User: The target is a bacterial chorismate mutase domain-containing protein, and the site mixes exposed hydrophobic side chains with acidic and basic ones across helices and loops. How can an antibody Fv cover the greasy parts while accommodating the charges?

Target: MRHQDTLAMLRAELDRIDVEFLAALGARVAVCRSIAHYKREHGVPMMQPHRIGVVQQRAARFAEAVDLDLTFMKRLYDLIIAETCRIEDLIIDADFGGSAA

Starting Fv: VH: EVQLQESGPSLVKPSQTLSLTCSVTGDSITRRYWSWIRKFPGNKLEYMGYINNKGNTEYHPSLKSRISITRDTSKNQYYLQLNSVTTEDTATYYCASLRHSVWGAGTTVTVSS VL: DIVLTQSPATLSVTPGDSVSLSCRASQSITLNLHWYQQKSHESPRLLIKYALQSVSGIPSRFSGSGSGTDFTLSINSVETEDFGMYFCQQTYSFPPTFGGGTKLEIK

In silico complex, binder last:
């Protein structure tokens, strides 16, 4: 009974933290949309492998600092980066917000 | 919908300049990035370069000394010039949107004396 | 330039077979790899983007897997219209580069 109450408290804390995590991811995506619009408006070169490397290295350093599996962290950021690249492609390839009437 | 069509000569002599036109319909060329890609005999594909929505270009390093991609926004066309061609430039040339979601039909160019 | 090596060069199969086509990159390209199909006398058609992502209008029998340097295109139950050339392409670093292709042909 008492350990079930403790488990419920820990799960509630995890749920709260998950809300913060998802909010941060949403904010990251919003900034990536703004970057894509900036690139399109100013003609910035599209492929930024240096930037991808910086983001991956930061994630790897974090994983080491908090004892997370490096392979897990790399795969997580591969997925995040691929999604933001997909979003960038939509903005750059869809000038009128999608389609001509 | 966006459509692309290549046009230009099918035969060019060595040392001459290869000039191709891509005609774009269904969108303004100032609204997207546009590229040239070629396919050699033997099915090898090579990305040649692109022109962005502001008219700036980026070229494959091996072609940089002899390639030019330009546009005419009033005609809604963009162009490929490849100087000093050799028989190794014989290929099918495609225009395409940057992420290759839209391709032209391709035009085959033979470089031969 | 980043080199993409595709294998096998030719894959002979009977309709209904399931197959896997390999693409290996000379360095990590994360998930910035795309798969194309090109049939005789046609322009290339995008099948899979960013290694794993489906493309609208492409049959669900096409799927992609892999990350980093090793990538696979899978075709579950090959149909007669699937025969042709398959290319991988990286967009991690300029210039984008293509693999040498795998020819899928009827046995």
């Amino acid at each position: 009974m008492r350990h079930q109450d403790t488990l419920a408290m820990l799960r509630a804390e995890l749920d709260r933290i998950d809300v913060e995590f998802l909010a941060a991811l949403g904010a990251r995506v919003a900034v990536c949309r703004s970057i894509a619009h900036y690139k399109r408006e100013h003609g910035v070169p599209m492929m930024q492998p240096h930037r991808i490397g910086v983001v991956q290295q930061r994630a790897a350093r974090f994983a080491e600092a908090v004892d997370l599996d490096l392979t897990f962290m790399k795969r997580l950021y591969d997925l995040i980066i691929a999604e933001t690249c997909r979003i960038e492609d939509l903005i750059i390839d869809a000038d009128f917000g999608g389609s001509a009437a | 919908e966006v459509q692309l069509q290549e046009s230009g000569p099918s035969l060019v002599k060595p040392s001459q300049t290869l000039s191709l036109t891509c005609s774009v319909t269904g969108d303004s060329i100032t609204r997207r990035y546009w590229s040239w890609i070629r396919k050699f005999p033997g099915n090898k594909l090579e990305y040649m370069g692109y022109i962005n929505n502001k008219g700036n270009t980026e070229y494959h390093p091996s072609l940089k000394s002899r390639i030019s991609i330009t546009r005419d926004t009033s005609k809604n066309q963009y162009y490929l010039q490849l100087n000093s061609v050799t028989t190794e430039d014989t290929a099918t040339y495609y225009c395409a949107s940057l992420r290759h979601s839209v391709w032209g039909a391709g035009t085959t160019v033979t470089v031969s004396s | 330039d980043i080199v993409l090596t595709q294998s096998p060069a030719t894959l002979s199969v009977t309709p209904g077979d399931s197959v896997s086509l390999s693409c290996r990159a000379s360095q990590s390209i994360t998930l910035n790899l795309h798969w194309y199909q090109q049939k005789s006398h046609e322009s290339p058609r995008l099948l899979i983007k960013y290694a794993l992502q489906s493309v609208s209008g492409i049959p669900s029998r096409f799927s992609g897997s892999g990350s980093g340097t090793d990538f696979t295109l899978s075709i579950n139950s090959v149909e007669t219209e699937d025969f042709g050339m398959y290319f991988c392409q990286q967009t991690y670093s300029f210039p984008p580069t293509f693999g040498g292709g795998t020819k899928l042909e009827i046995k």

Advisor: Burying nonpolar surface is generally favorable, but polar groups that lose their water need new partners. The structures and outcomes discussed here are all computed predictions, with no experimental testing behind them. Numbering is sequential along each chain and follows no antibody scheme.

User: What does heavy-chain K54->P do in CDR-H2?

Advisor: Predicted binding is unchanged, so the starting design remains the current lead. Proline rests against target E41, H42 and G43, giving up lysine's hydrogen bond to the E41 backbone. Heavy-chain N53 loses its bond to the target R40 backbone while heavy-chain Y33 gains one to that of K39, so the changes may cancel.

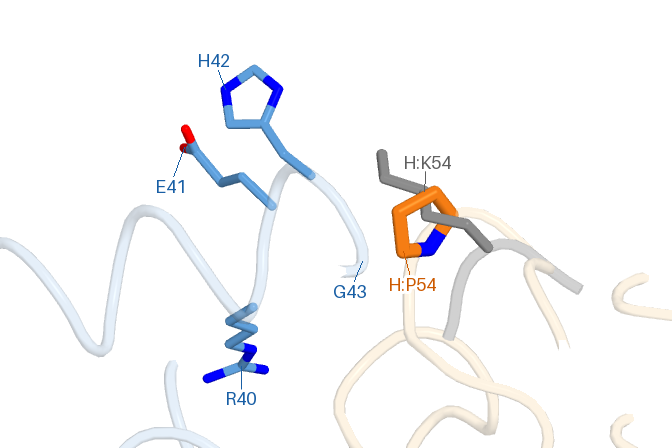
Heavy-chain K54->P beside target R40 to G43, with the old side chain gray, the new one orange and target residues blue. The close-ups each come from a single predicted structure, whose polar contacts are dashed; some don't hold up in repeat predictions, and the text doesn't count them.

User: And heavy-chain R31->K, Y33->L and N53->K together?

Advisor: This design is predicted to bind far worse. In the lead, R31 and N53 hydrogen-bond to target R40, and Y33 covers target M46 and I92. The variant cannot be placed reliably, and no single swap can be blamed.

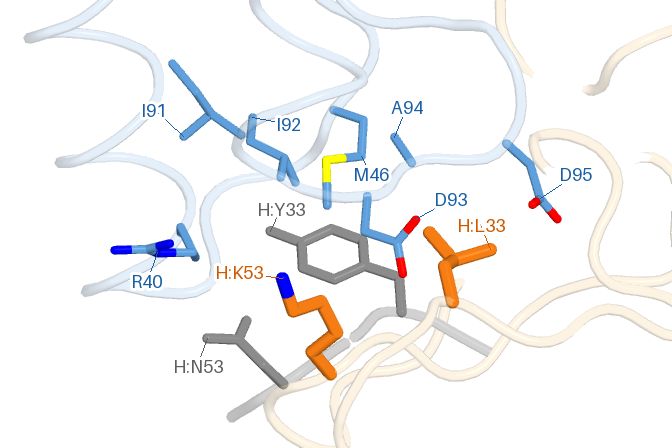
Heavy-chain Y33->L and N53->K near target R40, M46 and I92.

User: What about heavy-chain N52->P and S101->N with light-chain L31->R?

Advisor: The modelled interface deteriorates sharply, leaving no dependable binding geometry. N52 normally bonds to the target G43 backbone, L31 lies against target D78, L79 and A82, and S101 has no stable contact. Losing that bond or that nonpolar packing could be responsible.

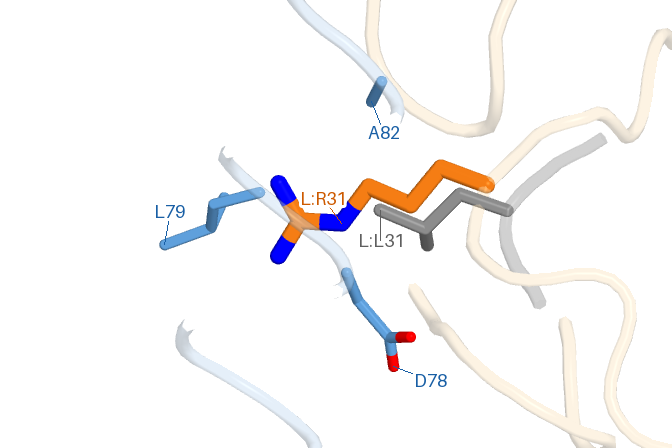
Light-chain L31->R with target D78, L79 and A82.

User: How does heavy-chain R32->K fare in CDR-H1?

Advisor: It makes no real difference to predicted binding, and R32 stays. Both long, positive side chains lie against target D93.

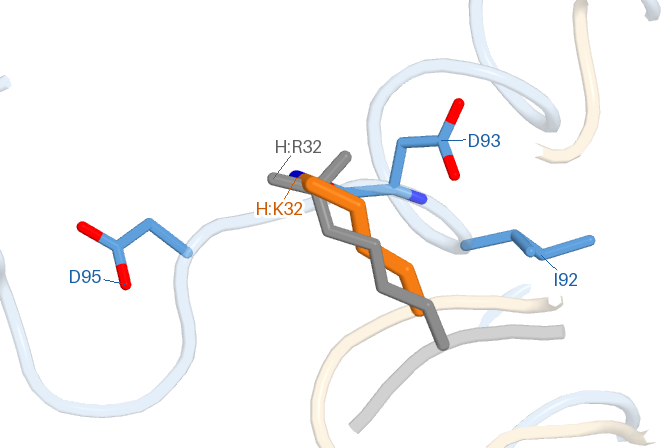
Heavy-chain R32->K near target I92, D93 and D95.

User: And light-chain N32->L in CDR-L1?

Advisor: The modelled interface improves, making this the current lead. Asparagine only grazes target I52 and C85, whereas leucine settles onto C85. A nonpolar side chain probably suits this hydrophobic spot, even though heavy-chain N52 loses its bond to the target G43 backbone.

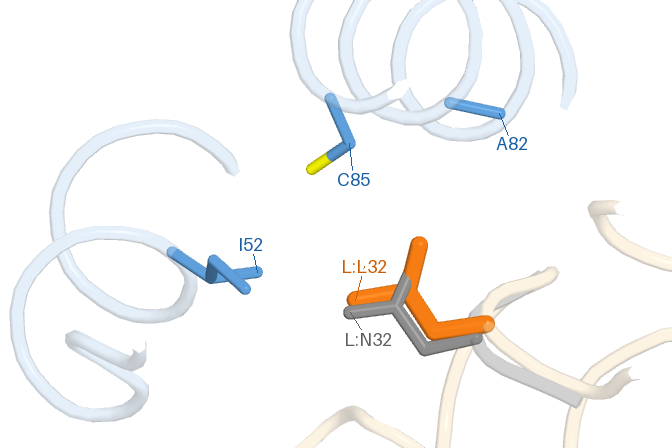
Light-chain N32->L with target I52, A82 and C85.

User: What follows from heavy-chain Y33->L and N56->L plus light-chain Q53->D?

Advisor: Predicted binding is reduced, so the lead stands. L33 keeps target M46 and makes a backbone hydrogen bond to target D93, but loses I92. L56 picks up target P45, while D53 loses glutamine's faint contact with target A82, E83 and R86. The missing aromatic ring may matter, though it is not isolated.

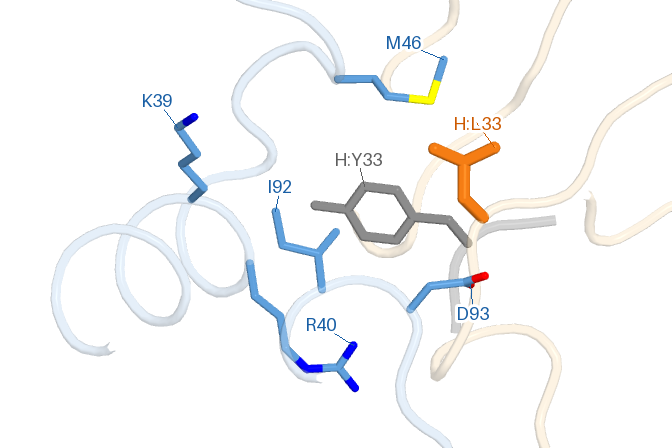
Heavy-chain Y33->L near target M46, I92 and D93.

User: Suppose the heavy chain takes Y33->W, K54->Y and L98->R?

Advisor: That combination is expected to hurt. W33 retains target M46 and I92, Y54 trades a salt bridge with target E41 for wider packing and a backbone bond, and R98 adds salt bridges to target D89 and D93. Light-chain F94 loses target M47. These mixed changes do not clearly explain the decline.

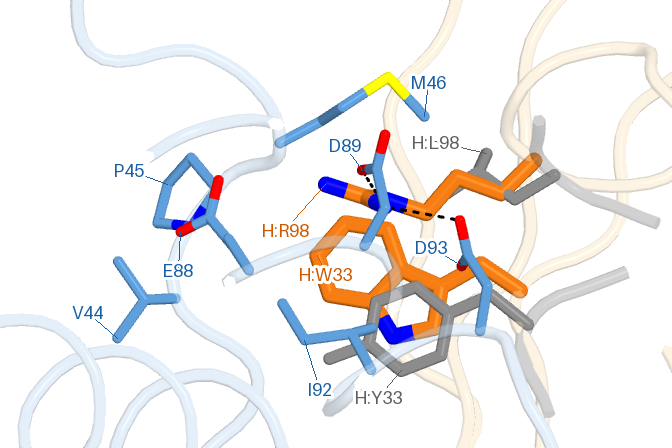
Heavy-chain Y33->W and L98->R with target M46, D89, I92 and D93.

User: What about light-chain F94->I in CDR-L3?

Advisor: It is predicted to bind worse. Isoleucine still meets target M47, but light-chain T91 and P96 lose that methionine, and light-chain Y92 loses target P49. The phenyl ring may help seat the whole loop.

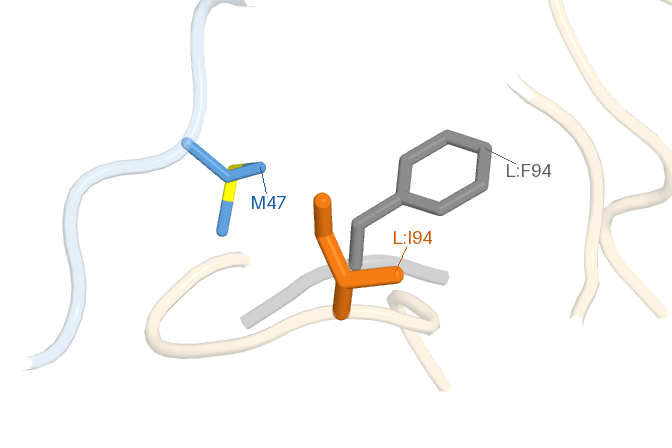
Light-chain F94->I beside target M47.

User: And light-chain Y50->E in CDR-L2?

Advisor: Predicted binding is greatly reduced, and no trustworthy complex emerges. Tyrosine spreads over target A82, C85 and R86, hydrogen-bonding to D89 and the C85 backbone. Glutamate lacks both the ring and the hydroxyl donor, and may repel target D89.

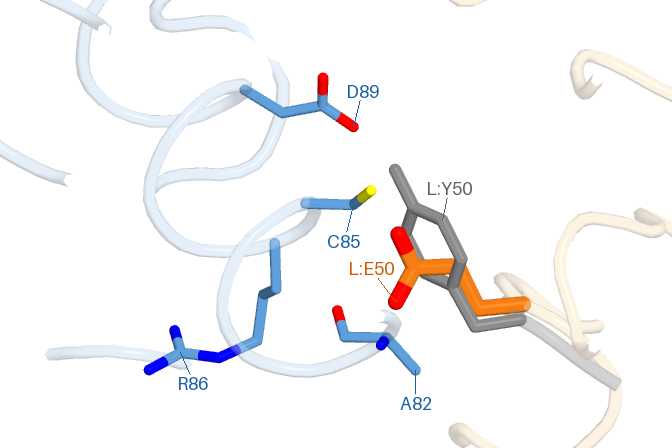
Light-chain Y50->E with target A82, C85, R86 and D89.

User: What does light-chain S28->D do in CDR-L1?

Advisor: Predicted binding is improved, and D28 joins light-chain L32 in the current lead. Serine has no lasting contact, whereas aspartate forms a salt bridge with target K74, the likely source of the gain.

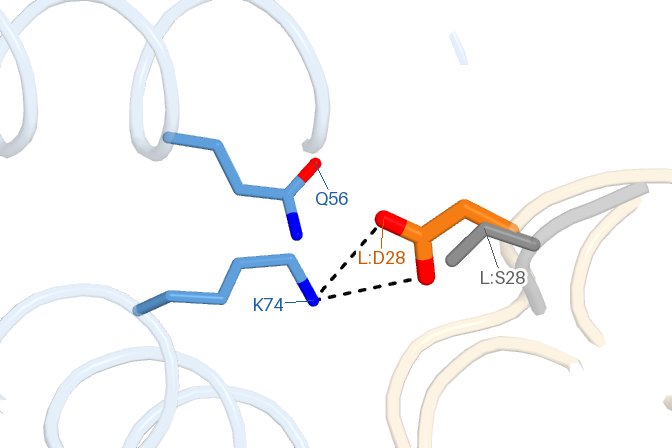
Light-chain S28->D near target Q56 and K74.

User: How about heavy-chain R31->K and R32->D with light-chain Q53->E?

Advisor: The modelled interface deteriorates. Position 31 shifts from target R40 to F96, and position 32 loses target D93. E53 sits near target E83, and heavy-chain D27 approaches target D93, so repulsion between acids may contribute.

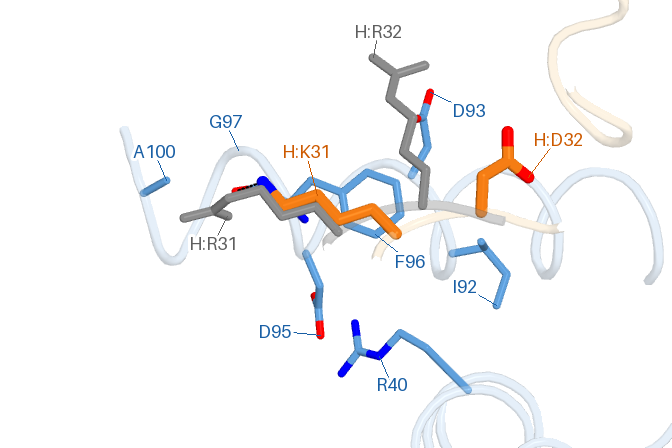
Heavy-chain R31->K and R32->D near target R40, I92, D93 and F96.

User: And heavy-chain R31->L, R32->I and N52->K?

Advisor: Together they are expected to hurt. L31 loses the backbone bond to target R40, although I32 touches target R40, I92 and D93, and K52 bonds to the target backbone at K39 and H42. Removing both arginines near an acidic loop might outweigh these additions.

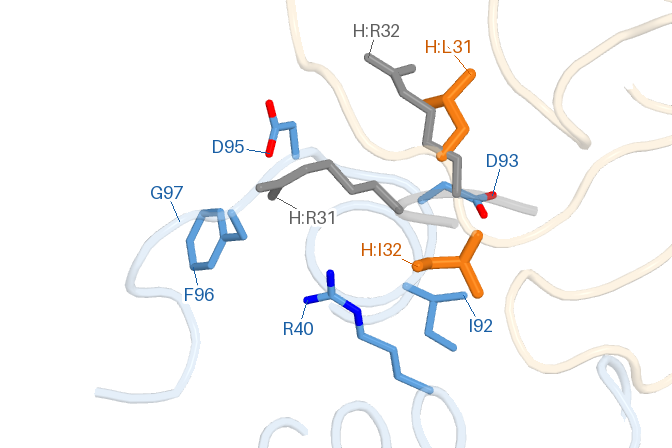
Heavy-chain R31->L and R32->I with target R40, I92 and D93.

User: What happens with light-chain T91->S in CDR-L3?

Advisor: Predicted binding stays level, and the lead keeps threonine. Removing the methyl group loosens contact with target M47, apparently at little cost.

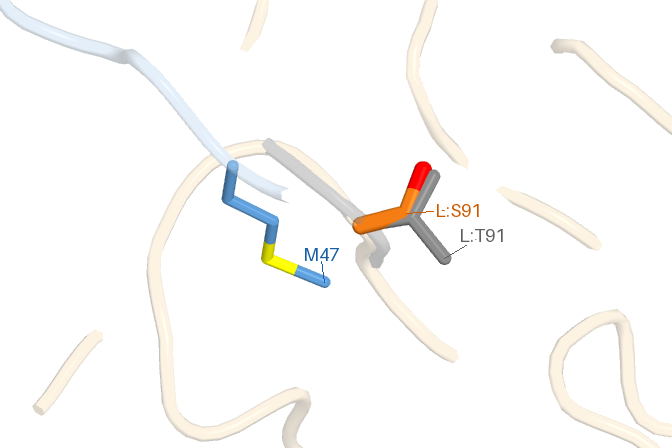
Light-chain T91->S beside target M47.

User: And heavy-chain H100->R in CDR-H3?

Advisor: It is expected neither to help nor to hurt, so the lead holds. Histidine makes no consistent contact, and arginine merely brushes target D89 and D93.

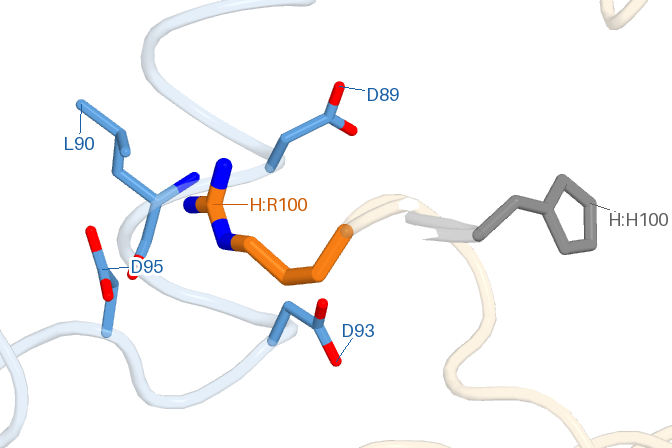
Heavy-chain H100->R near target D89, L90, D93 and D95, with the old binder overlaid on the new pose.

User: What about heavy-chain Y50->L in CDR-H2?

Advisor: Predicted binding is unchanged, and the swap is not kept. Tyrosine's packing and backbone bond at target M46 disappear, and heavy-chain R99 loses target D89. Heavy-chain E58 gains target P45, which may partly compensate.

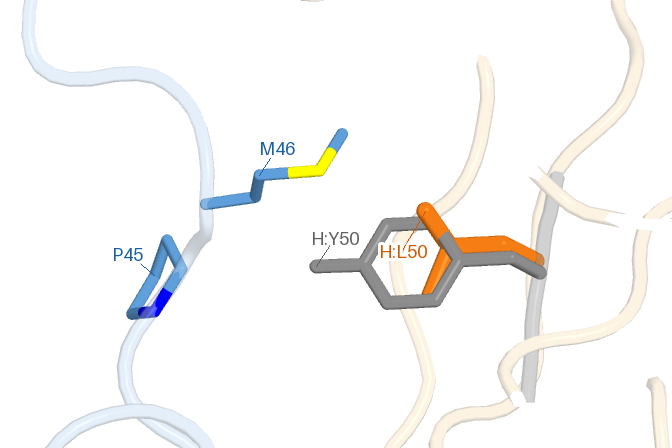
Heavy-chain Y50->L with target P45 and M46.

User: How does heavy-chain L98->T fare with light-chain Y92->G and S93->N?

Advisor: The design is predicted to bind worse. T98 leaves target M46, and G92 only skims target P49 and I52, which tyrosine covers. N93 keeps serine's contact with target P49. Lost hydrophobic packing is a plausible cause, but the swaps cannot be separated.

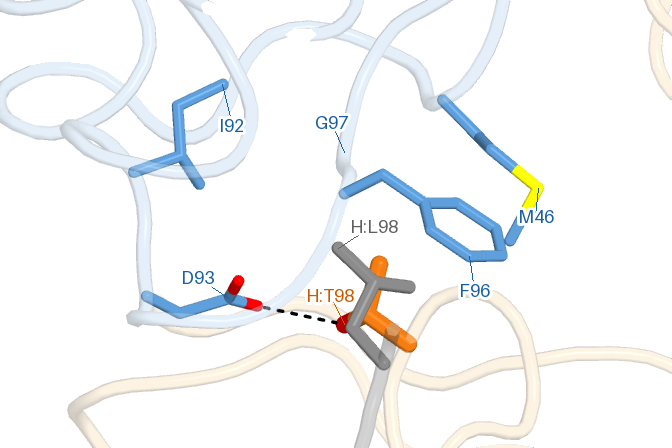
Heavy-chain L98->T near target M46, D93 and F96.

User: And heavy-chain R31->Y and H100->R with light-chain T91->S?

Advisor: The modelled interface improves, and all three enter the current lead. Y31 exchanges a backbone bond to target R40 for packing against R40 and F96. R100 now lies against target L90 and D93, bonds to the D93 backbone and forms a salt bridge with target D95. S91 scarcely reaches target M47, and heavy-chain L98 loses target M46. Since R100 and S91 are each neutral alone, the gain may come from Y31 or from the swaps acting together.

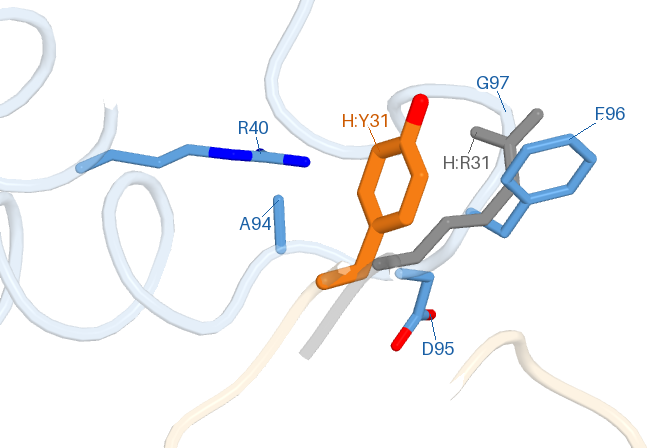
Heavy-chain R31->Y near target R40, D95 and F96.

User: Which design is best overall?

Advisor: The one carrying heavy-chain R31->Y and H100->R with light-chain S28->D, N32->L and T91->S. It is predicted to bind far better than the start, and its interface is modelled with confidence.

Final Fv: VH: EVQLQESGPSLVKPSQTLSLTCSVTGDSITYRYWSWIRKFPGNKLEYMGYINNKGNTEYHPSLKSRISITRDTSKNQYYLQLNSVTTEDTATYYCASLRRSVWGAGTTVTVSS VL: DIVLTQSPATLSVTPGDSVSLSCRASQDITLLLHWYQQKSHESPRLLIKYALQSVSGIPSRFSGSGSGTDFTLSINSVETEDFGMYFCQQSYSFPPTFGGGTKLEIK

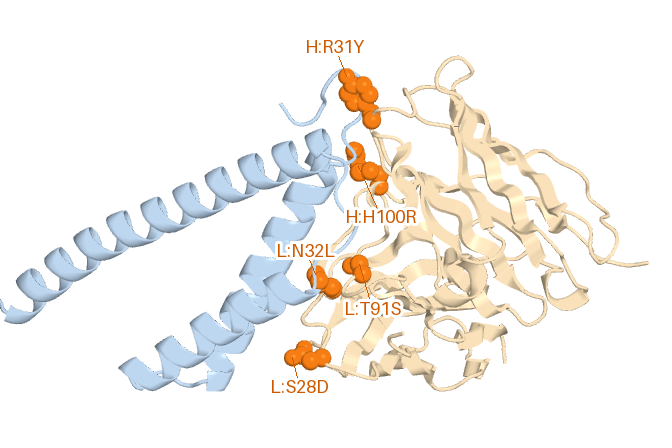
The whole final complex, with the target pale blue, the binder pale orange and side chains that differ from the start as orange spheres.

User: So what does this target want from a binder?

Advisor: In the light chain, the predictions favor tyrosine at 50 against target C85, R86 and D89, leucine at 32 on target C85, and an acid at 28 facing target K74. They also prefer phenylalanine to isoleucine at light-chain 94, perhaps to support the loop around target M47. Each of these preferences rests on a single swap.

The heavy-chain evidence comes mostly from combinations and is less certain. It favors tyrosine at 31 against target R40 and F96, tyrosine at 33 over target M46 and I92, and positive side chains at 32 and 100 near target D93 and D95. Heavy-chain 50 and 54 and light-chain 91 tolerate the single swaps tried.

The predictions disfavor glutamate at light-chain 50 most clearly. More tentatively, they argue against acids at light-chain 53 or heavy-chain 32, and against removing the rings at heavy-chain 33 or light-chain 92. Extra salt bridges do not by themselves ensure better predicted binding.